# Reshaping a minibinder for a 3-keto-disaccharide hydrolase domain

The target comes from a 3-keto-disaccharide hydrolase domain-containing protein of a Candidatus Rokubacteria bacterium.

Target sequence: MIVAPGGPWTDVDVSVRFKPISGREDASGGIVFRFADGRYYLVRANALEDNFRLYHYDRGRHELASARVAAPALGRWHTLRVVVVGDRIQGSLDGKLLLDHRDTRARAGRVGLWTKADSVTAFDDLSIRGVAGAG

The binder is a 79-residue miniprotein with two short strands and three helices.

Starting binder: NPDEFTLRNFPFPFPGEPSETAAEDLAKQFSRAELEENFRRLVEVFRAFYPDDPAEFRRKKRLAEEMHRLNMEALERLQ

Here is the predicted structure of the unmutated complex.
């Protein structure tokens, strides 16, 4: 996991391209958002699993939402997007909105990129924009 | 929004954790020159991400160095 400079943001539009290259235990890529004090949200895809998930990390992992989707192909570029406005968290994979969840924590934090275990993942075109009209 | 951060044209293998299995897979897909360039780019990305946290930068750099060592060993075994 790495955390980008800039922010913090309460409301943010984040996109990144990722390519899962290899991994036996895990082959994932994710967007971290609202990172503060070791607490954060994660939207991630995994080339080994047919799901797309939203987690919250606070001294442990808590699954907030999950969607069934074909695992993204190894060796190919995919797109992740997270749009967060107030309590609403929207996650997309390859332009398809798969997660639309509400969470009342609404705290400012930084944005990052995430992998797990033996995952080898390329990232490109990270874009972080604050959302106008955030309330 | 007054602030925007963009990272473009930095495709890189971003290991979750150094592993011999990952190194073998990378050595089959990339040349030594490509893996050396990727290591250099990865260190530069970590430097850009942690400008005010030298301890975290050093920790990330050590992970990249370990992965690079495993990559070089895997390339040697494929000769």
């Amino acid at each position: 996991m790495i955390v980008a400079p800039g922010g913090p943001w309460t409301d943010v539009d984040v996109s990144v391209r990722f390519k899962p290259i290899s991994g036996r235990e895990d082959a994932s890529g994710g967007i971290v958002f609202r990172f503060a004090d070791g607490r954060y949200y994660l939207v991630r895809a995994n080339a080994l699993e047919d799901n797309f998930r939203l987690y919250h990390y606070d001294r442990g992992r808590h699954e907030l939402a999950s969607a069934r989707v074909a695992a993204p192909a190894l060796g190919r570029w995919h797109t992740l997007r997270v749009v967060v406005v107030g309590d609403r968290i929207q996650g997309s994979l390859d332009g398809k909105l798969l997660l639309d969840h509400r969470d009342t924590r609404a705290r400012a934090g930084r944005v990052g990129l995430w992998t797990k275990a033996d995952s080898v993942t390329a990232f490109d075109d990270l874009s972080i924009r604050g959302v106008a009209g955030a309330g | 929004n007054p602030d925007e951060f963009t990272l473009r044209n930095f495709p890189f293998p971003f290991p979750g954790e150094p592993s011999e299995t990952a190194a073998e897979d990378l050595a089959k897909q990339f040349s030594r020159a490509e893996l050396e360039e990727n290591f250099r780019r990865l260190v530069e990305v970590f430097r850009a991400f942690y400008p005010d946290d030298p301890a975290e930068f050093r920790r990330k750099k050590r992970l990249a160095e370990e992965m690079h060592r495993l990559n070089m060993e895997a390339l040697e075994r494929l000769q």

The site centers on target strand residues V120 to G130, flanked by the N-terminal stretch M1 to P5, the loop T115 to S119, and a patch around I21 and R24. All structures and binding changes here are computed, not measured. Each mutant is compared with the parent, the best design so far.

## 1. E4I and T6F

Carrying E4I and T6F, the binder is predicted to bind about as well as the parent. In its first strand, I4 keeps the contact with target R129 and adds I128, while F6 lies against target D125 and S127. Extra hydrophobic bulk may gain little on this largely polar surface. Neither replacement is kept.

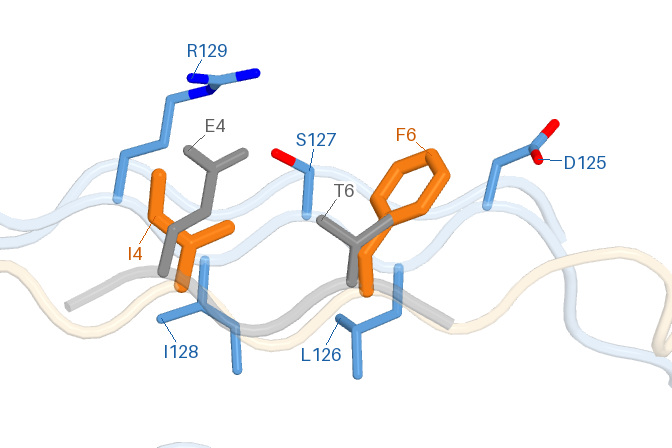
E4I and T6F beside target D125 to R129, with old side chains gray, new ones orange and target residues blue. Here and below, any dashes link polar atoms that lie close in one sampled model; the text counts only contacts that most of the models share.

## 2. Q29M

Assuming the binder acquires Q29M, the complex is expected to be more stable. Glutamine in the first helix only grazes target I21, whereas methionine rests against it, plausibly a better match for that nonpolar side chain. This mutant becomes the parent.

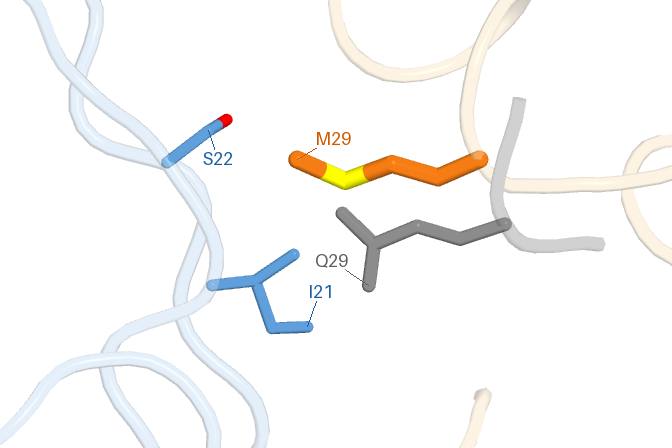
Q29M near target I21 and S22.

## 3. R8N and A48R

With R8N and A48R installed, the binder is predicted to be far superior. Loop residue 8, which forms a salt bridge with target D125 in the starting design, makes only glancing contact both in the parent and as asparagine. Residue 48, in the second helix, just brushes target P5 either way.

Nearby, binder T6 settles against target S127, and binder N9 gains a backbone hydrogen bond to target D125. The loop may sit better, but neither replacement can be credited alone. Both are kept.

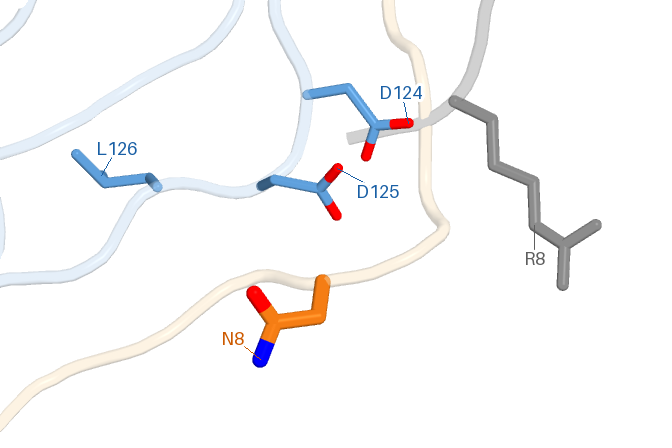
R8N near target D124 to L126, with the old binder laid onto the new pose.

## 4. E4R and E17H

Honestly, the E4R and E17H mutant looks like a big step backward in predicted binding. Binder R4 puts positive charge beside target R129, and the bond from binder N9 to target D125 disappears. Binder H17 retains the backbone bond to target A117 and adds packing. Repulsion is a plausible cause, though the replacements are not separated. The parent stays.

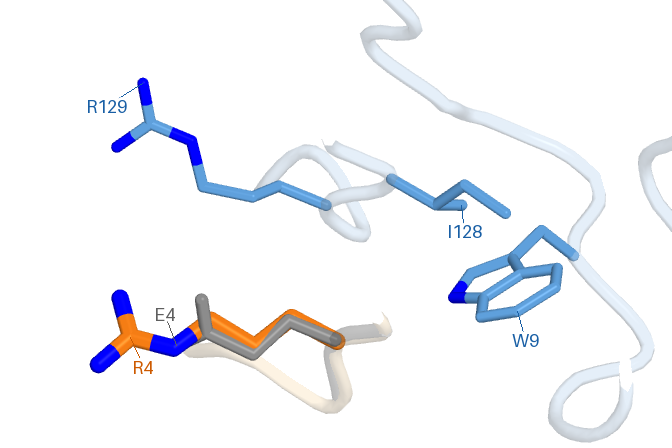
E4R near target W9, I128 and R129.

## 5. F12V and E24I

Together, the F12V and E24I replacements sharply reduce predicted affinity. In the binder's second strand, F12 nestles against target I2 and F123 and pairs with the F123 backbone, while the smaller valine only skims the surface. In the first helix, I24 gives up the salt bridge to target R24. Either loss could matter, and both replacements are dropped.

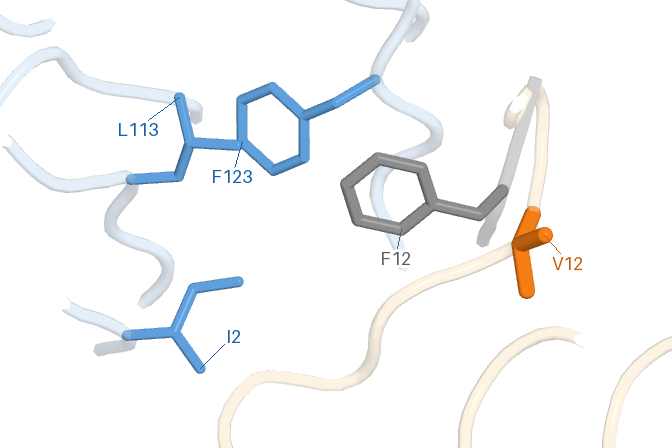
F12V near target I2, L113 and F123.

## 6. F5Y

Should the binder carry F5Y, its predicted affinity falls steeply. F5, in the first strand, sits among target A4, P5, L126 and I128. Tyrosine loses the A4 contact and the backbone bond to I128. Its hydroxyl probably fits poorly in this nonpolar niche and displaces the strand. F5 stays.

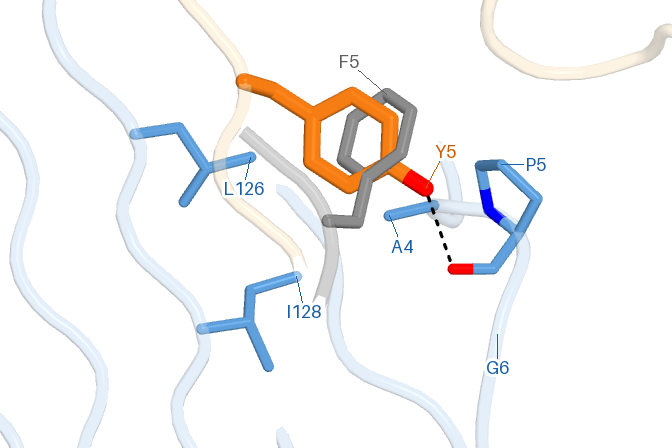
F5Y among target A4, P5, G6, L126 and I128, with the old binder laid onto the new pose.

## 7. N8D

Carrying N8D, the binder is predicted to bind far worse than the parent. Aspartate has nearly the shape of asparagine but brings negative charge close to target D125. Binder N9 and F12 lose backbone bonds, and binder P11 leaves target W77, suggesting that repulsion unsettles the whole loop. N8 stays.

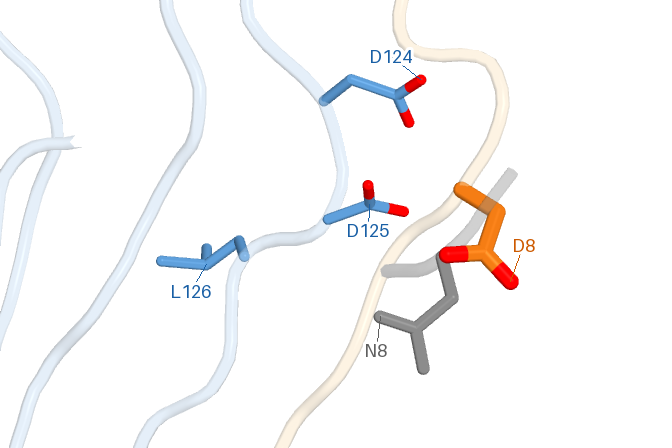
N8D beside target D124 to L126.

## 8. T6N and F46L

Assuming the binder acquires T6N and F46L, the modelled complex is much less stable. Binder N6 trades packing on target S127 for a hydrogen bond. In the second helix, L46 hardly reaches target I2, which phenylalanine covers. Lost hydrophobic contact may be responsible, as may asparagine's weaker preference for strands. Neither is kept.

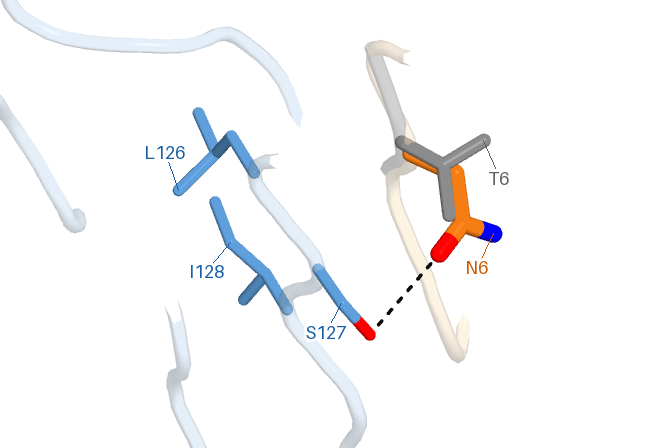
T6N beside target L126 to I128.

## 9. E24R

With E24R installed, the binder is predicted to be about equivalent. The salt bridge to target R24 vanishes, and the new arginine finds no stable partner. The bridge thus seems dispensable, which points to F12V as the likelier problem in mutant 5. The parent is unchanged.

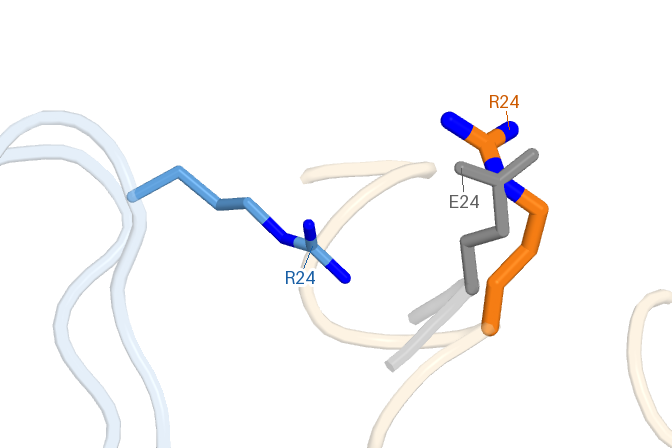
Binder replacement E24R near target R24.

## 10. F10L and F12Y

Honestly, the F10L and F12Y mutant looks like a major setback in the predictions. Binder L10 touches target F123 but loses the loop's backbone bond to D124. Binder Y12 shifts from target I2 and F123 to I21 and A122, abandoning its backbone pairing. The segment appears to slip out of place, though either replacement could be the cause. Both are dropped.

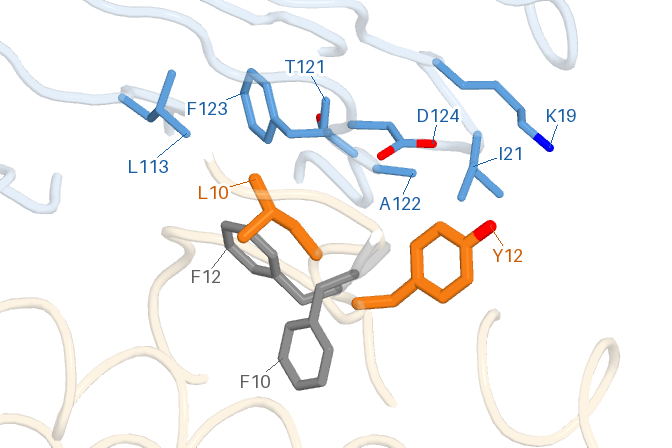
F10L and F12Y near target I21 and T121 to D124, with the old binder laid onto the new pose.

## 11. D3N and F14L

The D3N and F14L replacements together enhance predicted affinity. Near the binder's N-terminus, N3 keeps the backbone pairing with target G130 and adds hydrogen bonds to target W9 and the G130 backbone. Unlike aspartate, its side chain can donate such bonds. In the second strand, L14 lets go of target M1 but still contacts I2, T115 and F123. Their separate contributions are unknown, and both enter the parent.

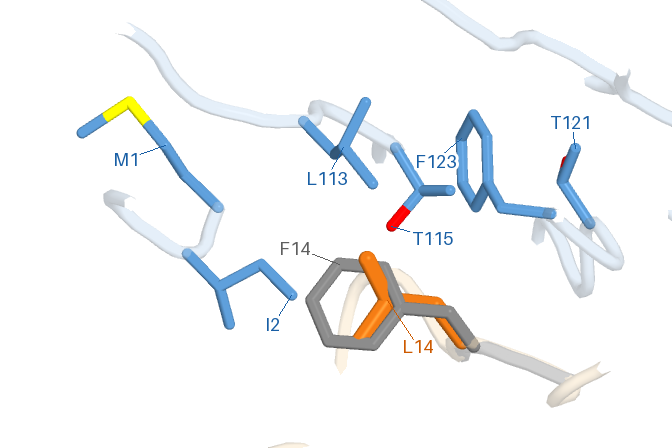
F14L among target M1, I2, L113, T115, T121 and F123.

## 12. M29Q

Should the binder carry M29Q, its predicted affinity holds roughly steady. The restored glutamine hydrogen-bonds to the backbone of target I21, perhaps compensating for methionine's packing. The advantage seen in mutant 2 may therefore depend on the rest of the design. M29 stays.

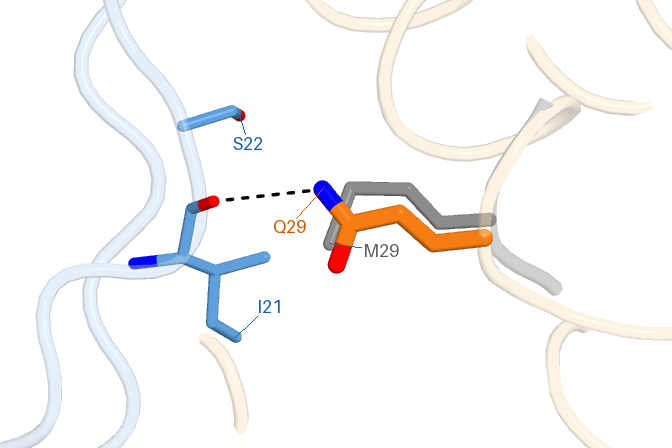
M29Q near target I21 and S22.

## 13. N9S and Y50I

Carrying N9S and Y50I, the binder is expected to bind much worse than the parent. Binder S9 loses the backbone bonds to target D124 and D125, and neighboring F10 loses its bond too. After the second helix, I50 cannot reproduce tyrosine's hydrogen bond to the backbone of target V3. Either loss could explain the result, and neither replacement is kept.

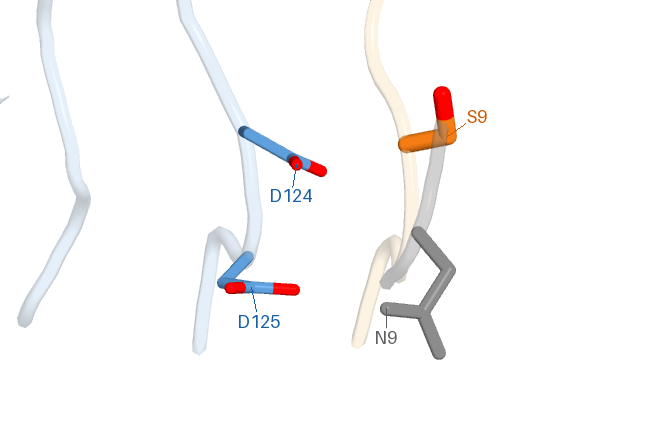
N9S beside target D124 and D125.

## 14. G16Y and F49V

Assuming the binder acquires G16Y and F49V, the complex is predicted to be far less stable. Binder G16 makes backbone bonds with target T115 and S119, whereas tyrosine moves to K116 and A117, perhaps because this loop needs glycine's flexibility. In the second helix, F49 spans target I2 to P5, but valine reaches only I2. Both replacements are dropped.

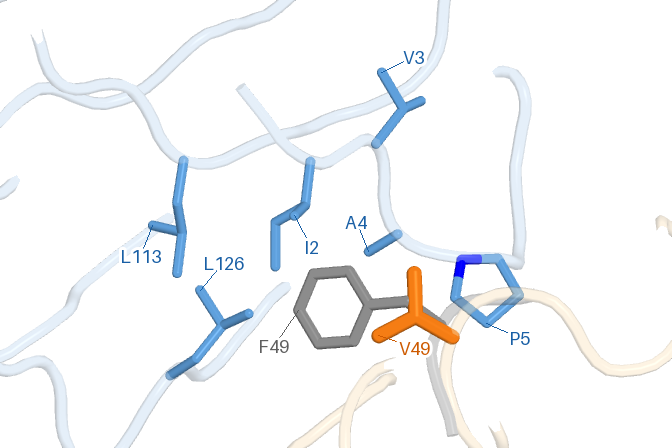
F49V near target I2 to P5, L113 and L126.

## 15. F12M

With F12M installed, the binder is predicted to be markedly inferior. Methionine preserves the backbone bond and packing with target F123 but loses target I2. Valine and tyrosine also miss I2, suggesting that phenylalanine's flat, nonpolar ring is particularly suited to bridging these target residues. F12 stays.

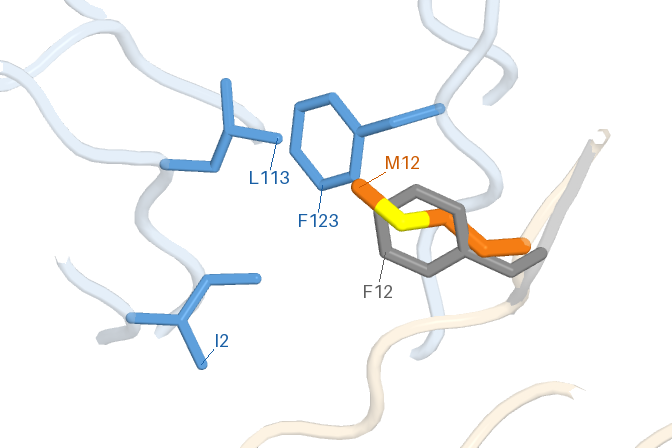
F12M near target I2, L113 and F123.

## 16. N3W and T21E

Honestly, the N3W and T21E mutant looks like a large loss in modelled binding. Binder W3 leans on target G7 and W9 and keeps the backbone pairing with G130, but forfeits asparagine's extra hydrogen bonds. In the first helix, E21 still touches target R24 but loses threonine's bond to D118. Added bulk apparently cannot make up for these polar contacts. The parent stays.

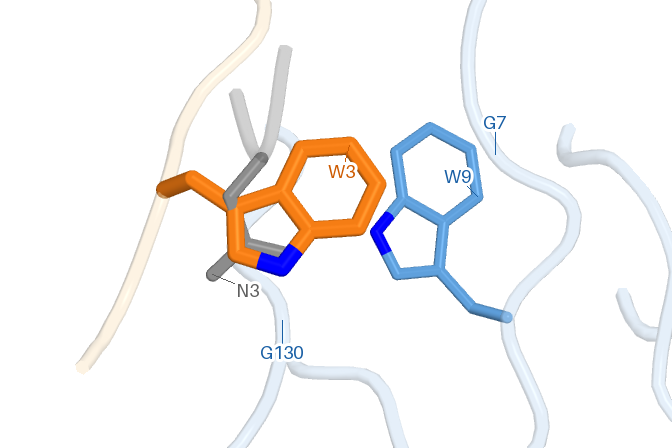
N3W near target G7, W9 and G130.

## What this target wants

The best design is mutant 11, which carries D3N, R8N, F14L, Q29M and A48R. It is predicted to bind far better than the starting design, with a confidently modelled interface.

Final binder: NPNEFTLNNFPFPLPGEPSETAAEDLAKMFSRAELEENFRRLVEVFRRFYPDDPAEFRRKKRLAEEMHRLNMEALERLQ

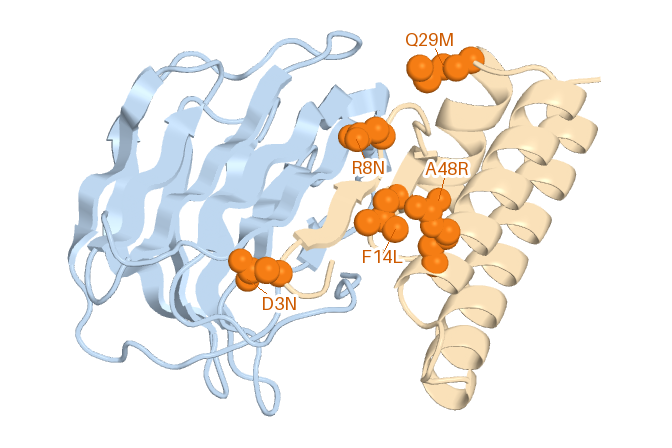
The final complex, with the target pale blue, the binder pale orange and side chains that differ from the start as orange spheres.

The predictions favor a binder whose residues 3 to 17 follow the target's backbone, hydrogen-bonding along the stretch from T115 to G130. The clearest side-chain preferences are phenylalanine at binder position 5, against target A4, P5, L126 and I128, and at position 12, against target I2 and F123. Even F5Y and F12M are costly in the model.

Evidence from paired replacements is less direct. It favors keeping binder F46, F49 and Y50 over the target's N-terminal stretch, N9, F10 and G16 in the loops, and small hydrogen-bonding residues at positions 3 and 21. Leucine suffices at position 14, while positions 24 and 29 allow some variation.

Finally, the predictions favor neutral asparagine at binder position 8. Avoid negative charge there, beside target D125, and probably positive charge at position 4, beside target R129.